# Designing a nanobody against a GDSL-type esterase/lipase

The target is a GDSL-type esterase/lipase family protein from Actinomycetes, possibly a single domain of it: RYGNSFDKTIRTKTYPAIVKSLRAVHKKAPHARVAILTYPWILPKKTGCFPSMPVAKGDVPYLRNEQATLNSAVVRAAKKTHSVAVNLNGVSNGHDACKKAGVRWIEPVIGGSNPVIVHPNPLGERRMAKQAEKVLHLH

The starting binder is a 116-residue nanobody: EVQLVESGGGQVETGGSLRLSCQASGSIEDIHFVAWFRQRPGKEREFVATIRIPGGRTTYGSSVKGRFTISRDNAKSTVYLQMNSLKPEDTAVYYCYAFRLFLNSWGQGTQVTVSS

Computed backbone of the complex, before any changes:
């Protein structure tokens, strides 16, 4: 039931909005390559880090799957609009907010090193940029 | 974007009670959980309680379990923290936090002072 609500929101609102935004960029810059990135994994597959990420043990896999659904919508919207998807699912695995400083790409809610919580830290930003360069074949 | 406003803080004697409110600017049905944190003077923020919005499951920090109760009213887009049997060590600024993956929000905080 809650899965249907989130999935419905992505299908009916989030995905169309991404498609619309990508089309607008293409119209404004018809000769540019347009790329969109997914988000790095925020949570691990199974074992979280309560209370740094205040997610109950049983909810960690559920929220991980919700992010997978959102990231899939980004990839599909890129394909629909002839844009390039920079999919971070593979490279960000093992770098979620529950990992130690120097390993995590995403800062936890408490106990982190960066006040911009649940967002990429400097390491994460560099690695996301590296992946975008690789996908776009930039030198 | 969800904006959060805490209220209900104040001064109370040891053994007293207070009820904090966290009102969201929009619907909370898309939020995964709401949590209360507190920051005692000179300390880092620490976890107090959380409520999972789907299903309403609650979890408490060990120092407050049995004394504090977190609850919600989805129709009012509000989460509450009922604080009973208050102690001087509960003196802190209490913050409300809402999470839905990479979209998240803090309130500005409300002061609770427990006098001995």
């Amino acid at each position: 039931r809650y899965g249907n609500s989130f999935d419905k929101t992505i299908r009916t609102k989030t995905y169309p909005a991404i498609v619309k935004s990508l089309r607008a960029v293409h119209k404004k810059a018809p000769h540019a390559r347009v790329a969109i990135l997914t988000y790095p994994w925020i949570l691990p597959k199974k074992t979280g880090c309560f209370p740094s990420m205040p997610v109950a043990k049983g909810d960690v896999p559920y929220l991980r799957n919700e992010q997978a659904t959102l990231n899939s919508a980004v990839v599909r919207a890129a394909k629909k609009t002839h844009s390039v998807a920079v999919n971070l699912n593979g490279v960000s695995n093992g770098h979620d907010a529950c990992k130690k400083a120097g390993v995590r790409w995403i800062e936890p809610v408490i106990g982190g090193s960066n006040p911009v919580i649940v967002h990429p830290n400097p390491l994460g930003e560099r690695r996301m940029a590296k992946q975008a360069e690789k996908v776009l074949h930039l030198h | 974007e969800v904006q959060l406003v805490e209220s209900g803080g104040g001064q109370v004697e040891t053994g007293g009670s207070l009820r904090l409110s966290c009102q969201a600017s929009g619907s909370i049905e898309d939020i995964h959980f709401v949590a209360w944190f507190r920051q005692r003077p000179g300390k880092e923020r620490e976890f107090v309680a959380t409520i999972r919005i789907p299903g309403g499951r609650t979890t408490y920090g060990s120092s407050v379990k049995g004394r504090f109760t977190i609850s919600r009213d989805n129709a009012k887009s509000t989460v509450y923290l009922q604080m009973n049997s208050l102690k001087p060590e509960d003196t802190a600024v209490y913050y409300c936090y809402a999470f839905r993956l990479f979209l998240n929000s803090w309130g500005q905080g409300t002061q609770v002072t427990v006098s001995s």

Numbering runs sequentially along each chain, without an antibody scheme. The site combines target helices, bearing Phe6, Asp59, Leu63 and Leu70, with loops bearing Ile42, Phe50, Pro54, Val109 and Ile117. All three CDRs and part of the nanobody framework meet it.

Every structure and binding outcome here is a prediction, with no experiment behind it. Each round mutates the incumbent, the best binder so far.

## Round 1

Problem: In CDR3, Phe99 touches target Val118, and Leu101 touches target Phe6, Ile42 and Gln67. Does threonine in place of both favour or disfavour binding?

Solution: It strongly disfavours predicted binding, and no reliable pose emerges. Small polar side chains probably cannot cover this largely hydrophobic surface, though we cannot apportion the blame.

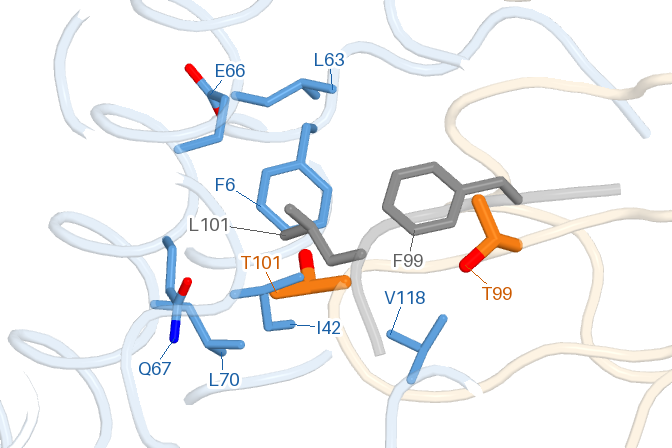
Threonines in place of Phe99 and Leu101 near target Phe6, Ile42 and Val118, with old side chains gray, new ones orange and target residues blue. These views use one predicted model apiece and draw its polar contacts as dashes; some don't hold up in repeat predictions, and the text doesn't count them.

## Round 2

Problem: His32 in CDR1 contacts target Leu63, and the binder's Pro54 in CDR2 contacts target Tyr2. Can you tell whether leucine in place of His32, with isoleucine in place of Pro54, improves or worsens binding?

Solution: The pair improves predicted binding and enters the incumbent. Leu32 lies against target Phe6, Tyr62, Leu63 and Glu66, while Ile54 meets Asn4. Elsewhere the binder gains packing on target Arg1 and Tyr2 and a salt bridge to Lys13. Leucine plausibly suits its mostly nonpolar surroundings, but either mutation could be responsible.

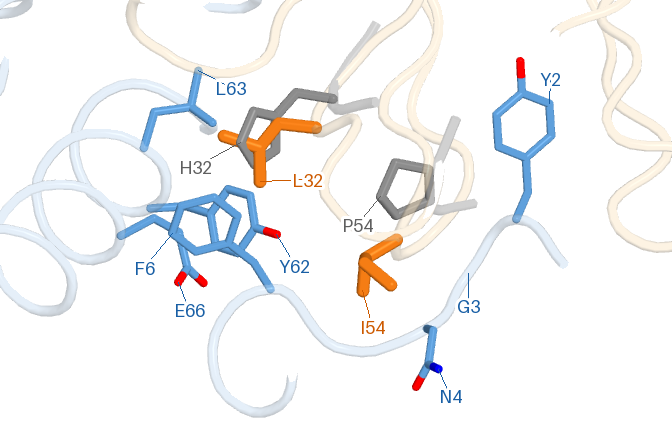
Leucine in place of His32 and isoleucine in place of Pro54, with target Tyr2, Asn4, Phe6, Tyr62 and Leu63.

## Round 3

Problem: Phe102 in CDR3 rests on target Tyr39 and Leu70, with a backbone hydrogen bond to His119. Suppose we introduce methionine in place of Phe102: what happens to binding?

Solution: Predicted binding stays put, so the incumbent stands. Met102 keeps both packing partners, though the hydrogen bond is no longer seen. A flexible hydrophobic chain can apparently substitute for the ring.

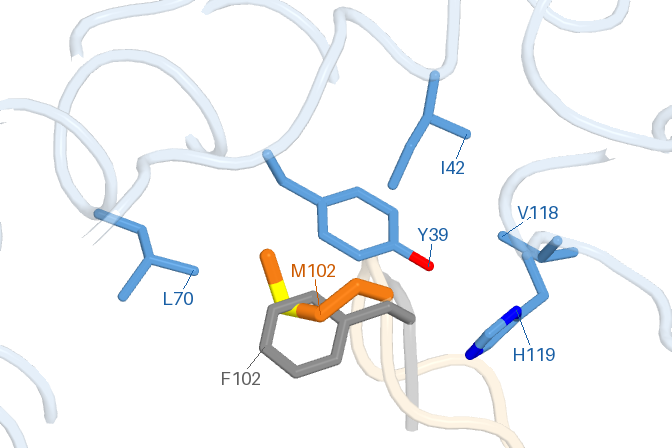
Methionine in place of Phe102, with target Tyr39, Leu70 and His119.

## Round 4

Problem: Leu101 now contacts target Phe6, Gln67 and Leu70. Would phenylalanine in place of Leu101 favour or disfavour binding?

Solution: It is predicted to do neither, and leucine stays. The ring keeps those partners and adds target Ile42 and Glu66. There seems to be room for a larger hydrophobe, but little reward.

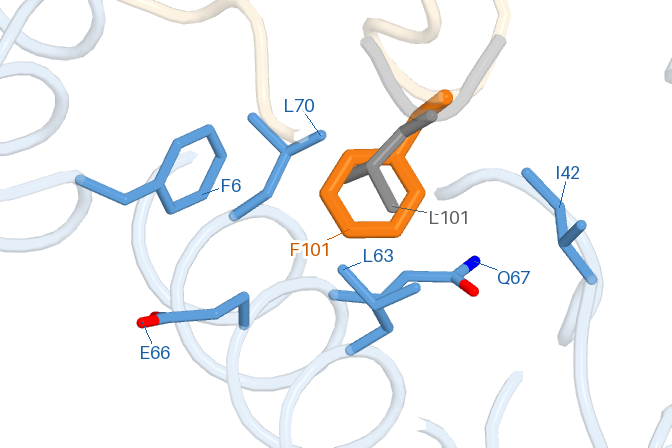
Phenylalanine in place of Leu101, with target Phe6, Ile42, Glu66, Gln67 and Leu70.

## Round 5

Problem: Arg52 in CDR2 forms a salt bridge with target Asp59 and leans on Tyr62. Does leucine in place of Arg52 improve or worsen binding?

Solution: It improves computed binding and is carried forward. Leu52 packs against both target residues, and the binder's Phe99 picks up target Ile42. Salt bridges are costly to desolvate, so nonpolar packing may be the better bargain here.

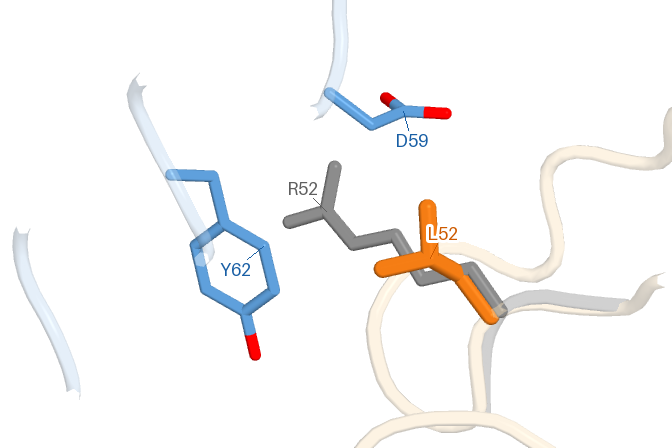
Leucine in place of Arg52, with target Asp59 and Tyr62.

## Round 6

Problem: In this incumbent, Leu101 touches target Phe6, Ile42, Gln67 and Leu70. What happens to binding with phenylalanine in place of Leu101 now?

Solution: Modelled binding holds about level, and leucine remains. The ring adds target Glu66, while some binder contacts with target Tyr2 disappear and another forms. Extra contact need not mean a better design.

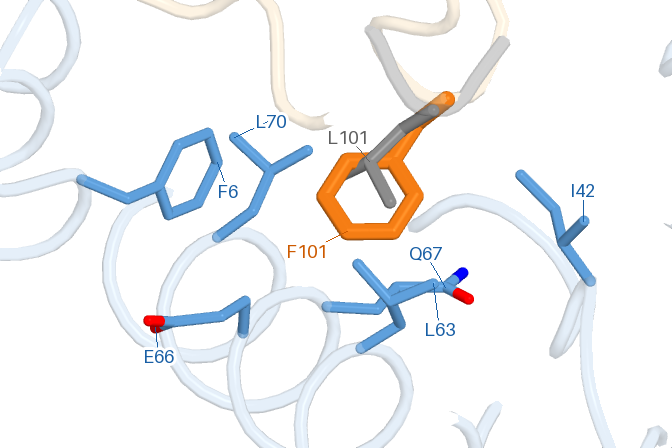
Phenylalanine in place of Leu101, with target Phe6, Ile42, Glu66, Gln67 and Leu70.

## Round 7

Problem: Leu52 sits against target Asp59 and Tyr62. Does serine in place of Leu52 favour or disfavour binding?

Solution: It disfavours predicted binding and is dropped. Ser52 only grazes target Pro54, and the binder shifts, losing the salt bridge to target Lys13 and packing on Arg1. Serine is probably too small and polar to support this spot.

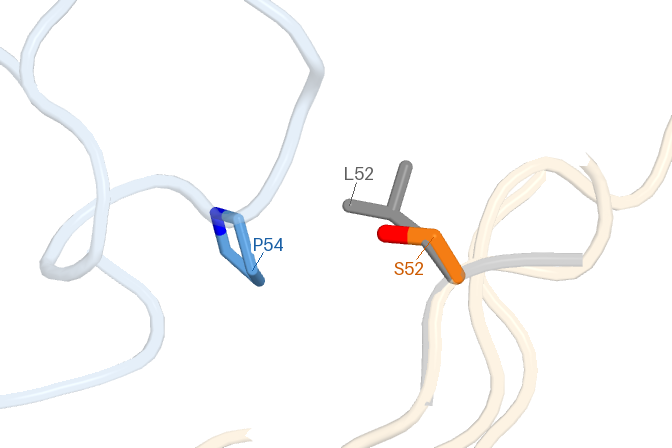
Serine in place of Leu52 near target Pro54, with the old binder laid onto the new pose.

## Round 8

Problem: Phe99 contacts target Ile42, while Asn104 in CDR3 touches target Ile117 and hydrogen-bonds to its backbone. Can you tell whether glutamine in place of Phe99, with phenylalanine in place of Asn104, improves or worsens binding?

Solution: The pair greatly worsens predicted binding. Gln99 merely brushes target Val109 and Val118. Phe104 meets target Ile117 and His119, but its ring cannot supply the hydrogen bond. Lost hydrophobic cover, the lost bond or both may be responsible.

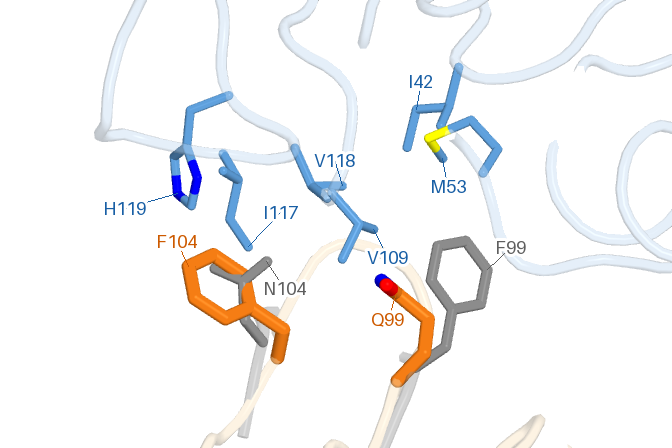
Glutamine in place of Phe99 and phenylalanine in place of Asn104, with target Ile42, Val109, Ile117, Val118 and His119.

## Round 9

Problem: Phe102 covers target Tyr39 and Leu70 and bonds to His119, while Asn104 bonds to the backbone of target Ile117. With isoleucine in place of Phe102 and aspartate in place of Asn104, what happens to binding?

Solution: Predicted binding falls steeply. Ile102 keeps the packing and adds target Ile42, but Asp104 hardly reaches the target, and both hydrogen bonds vanish. Aspartate lacks asparagine's amide donor and is costly to bury, making it a suspect, though isoleucine is not cleared.

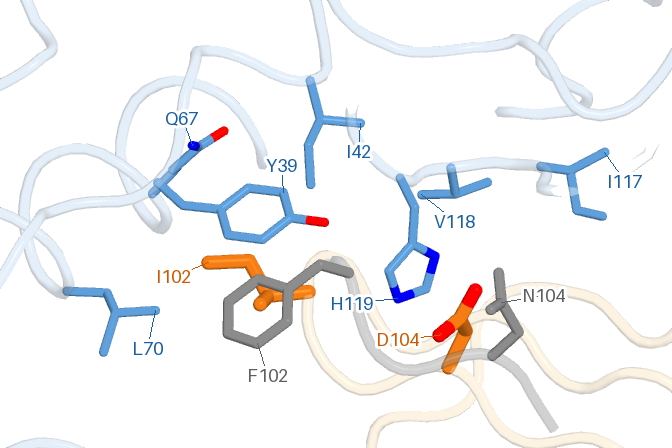
Isoleucine in place of Phe102 and aspartate in place of Asn104, with target Tyr39, Ile42, Leu70, Ile117 and His119.

## Round 10

Problem: Tyr97 in CDR3 lies on target Val109, and Phe102 on target Tyr39 and Leu70. Does aspartate in place of Tyr97, with leucine in place of Phe102, favour or disfavour binding?

Solution: The combination strongly disfavours modelled binding. Asp97 scarcely touches target Ile117, and Leu102 retains only Leu70. A charge facing hydrophobic loop residues is a likely liability, although reduced packing at 102 may contribute.

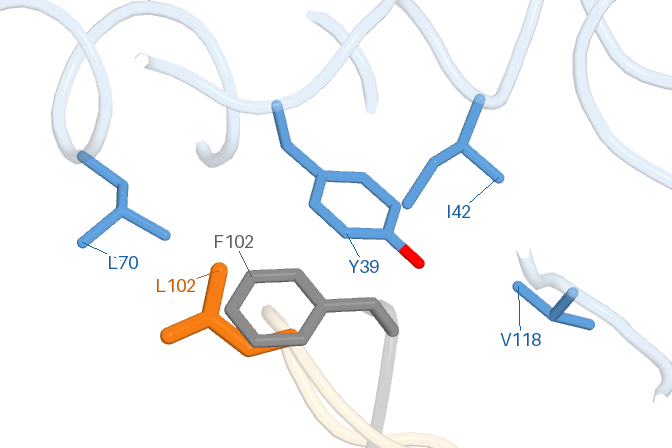
Leucine in place of Phe102, with target Tyr39, Ile42 and Leu70.

## Round 11

Problem: Arg57 in CDR2 packs and forms a salt bridge with target Asp59. Would aspartate in place of Arg57 improve or worsen binding?

Solution: It worsens predicted binding. The pose moves, Asp57 just skims target Phe50, and the salt bridge to target Lys13 goes too. Repulsion between the two aspartates is a reasonable explanation.

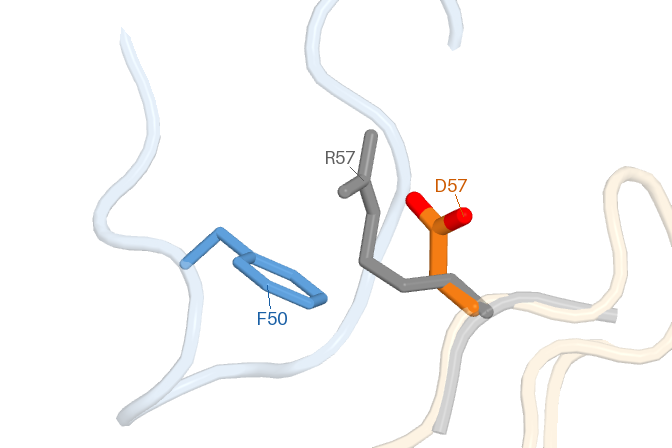
Aspartate in place of Arg57 near target Phe50, with the old binder laid onto the new pose.

## Round 12

Problem: Phe33 in CDR1 covers target Pro54, Val55 and Leu63, and Leu52 meets target Asp59 and Tyr62. If we put glycine in place of Phe33 and isoleucine in place of Leu52, what happens to binding?

Solution: Predicted binding drops sharply, with no dependable pose. Removing the ring probably leaves a hydrophobic gap and loosens the loop, but isoleucine's share is unknown.

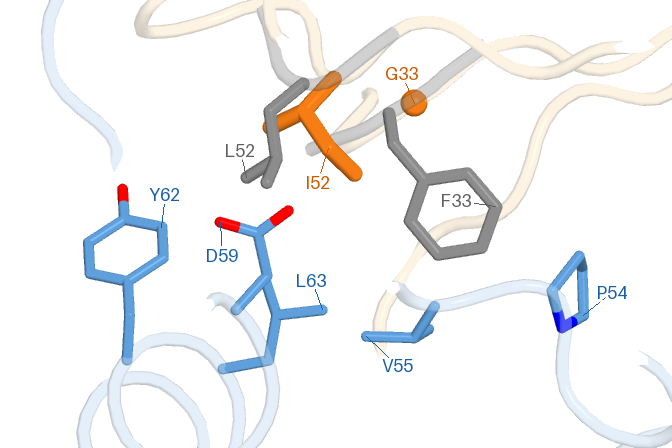
Glycine in place of Phe33 and isoleucine in place of Leu52, with target Pro54, Val55, Asp59, Tyr62 and Leu63.

## Round 13

Problem: Gly55 in CDR2 has no consistent target contact, while Arg57 pairs with target Asp59. Does asparagine in place of Gly55, with histidine in place of Arg57, favour or disfavour binding?

Solution: It favours predicted binding, giving a new incumbent. His57 hydrogen-bonds to target Asp59, and Asn55 finds no lasting partner. A hydrogen-bond donor may satisfy the aspartate without a full charge, though asparagine could act through loop shape. The contacts do not settle the cause.

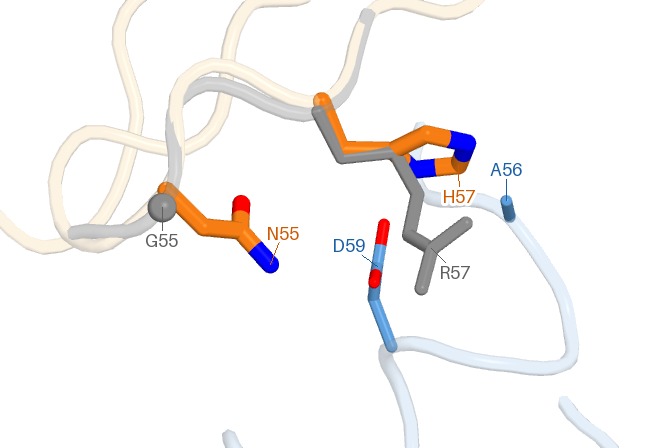
Asparagine in place of Gly55 and histidine in place of Arg57, with target Ala56 and Asp59.

## Round 14

Problem: Leu32 nestles among target Phe6, Tyr62, Leu63 and Glu66, and Thr59 in CDR2 touches target Phe50. Does aspartate in place of Leu32, with tryptophan in place of Thr59, improve or worsen binding?

Solution: It worsens computed binding by a wide margin. Asp32 packs only against target Leu63 and brings negative charge near Glu66, a likely penalty. Trp59 contacts target Phe50 and Ala56, but its own effect cannot be separated.

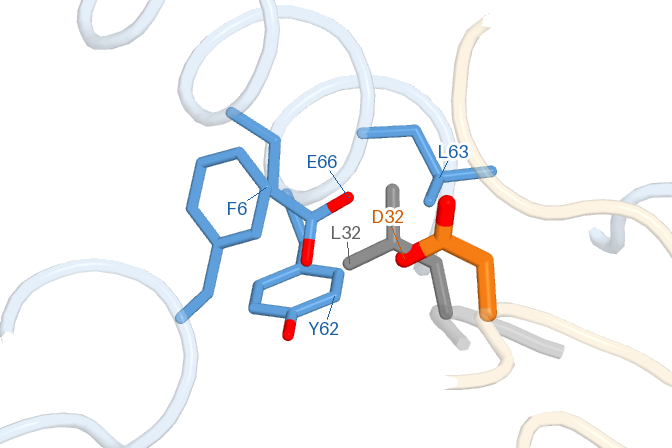
Aspartate in place of Leu32, with target Phe6, Tyr62, Leu63 and Glu66.

## Round 15

Problem: Leu52 still rests on target Asp59 and Tyr62. Suppose we introduce phenylalanine in place of Leu52: what happens to binding?

Solution: Predicted binding is about unchanged, so leucine is retained. Phe52 also reaches target Val55 and Leu63, while the binder's Val34 and Val79 lose target Tyr2. Leucine may already supply enough nonpolar bulk.

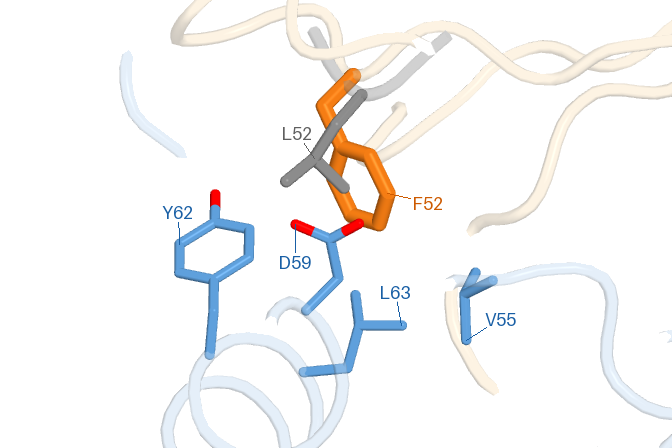
Phenylalanine in place of Leu52, with target Val55, Asp59, Tyr62 and Leu63.

## Round 16

Problem: Tyr97 contacts target Val109 and Ile117, and Leu101 contacts target Phe6, Ile42, Gln67 and Leu70. Does aspartate in place of Tyr97, with glutamine in place of Leu101, favour or disfavour binding?

Solution: It heavily disfavours predicted binding, leaving no trustworthy pose. Both mutations put polar groups against largely nonpolar patches, and either could explain the loss.

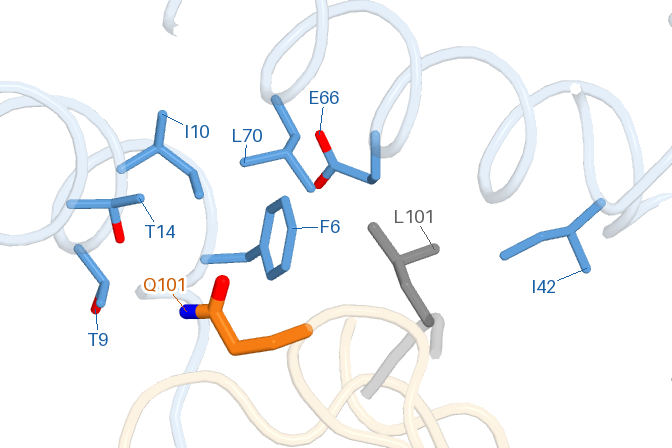
Glutamine in place of Leu101, with target Phe6, Ile42, Glu66 and Leu70, and the variant laid onto the earlier design's pose.

## The best design

The incumbent from round 13 is the overall best: EVQLVESGGGQVETGGSLRLSCQASGSIEDILFVAWFRQRPGKEREFVATILIINGHTTYGSSVKGRFTISRDNAKSTVYLQMNSLKPEDTAVYYCYAFRLFLNSWGQGTQVTVSS

It carries Leu32, Leu52, Ile54, Asn55 and His57. Its modelled interface is confident, and it is predicted to bind far better than the start.

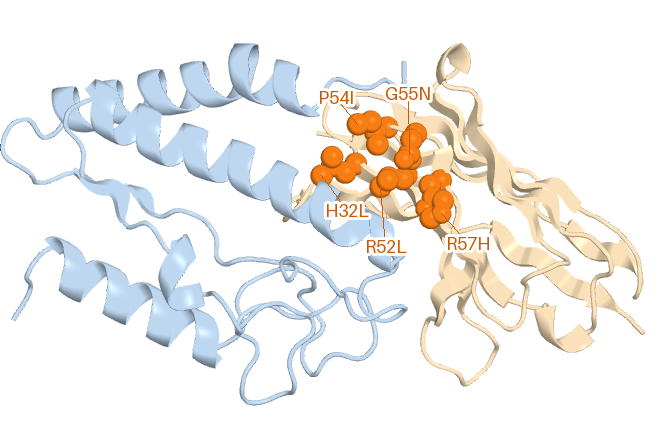
The final complex, with the target pale blue, the binder pale orange and side chains that differ from the start as orange spheres.

## What this target wants

The predictions favour broad hydrophobic coverage. On the binder, that means leucine at 32 against target Phe6, Tyr62 and Leu63, and leucine or phenylalanine at 52 against Tyr62. Position 101 takes leucine or phenylalanine near target Ile42 and Leu70, and 102 takes phenylalanine or methionine against Tyr39 and Leu70.

They also support keeping the binder's Phe33, Tyr97 and Phe99, although these changed only in pairs. Framework Phe37, Phe47 and Trp106 cover the target's loops, and several binder residues surround target Tyr2, but their importance is untested.

The favoured polar contacts are specific: a donor such as histidine at 57 for target Asp59, and probably Asn104 for the backbone of target Ile117. The predictions argue against acids facing target Asp59 or Glu66, and against small or polar replacements for the hydrophobic anchors. Enlarging leucine to phenylalanine at 52 or 101 brings no clear predicted gain.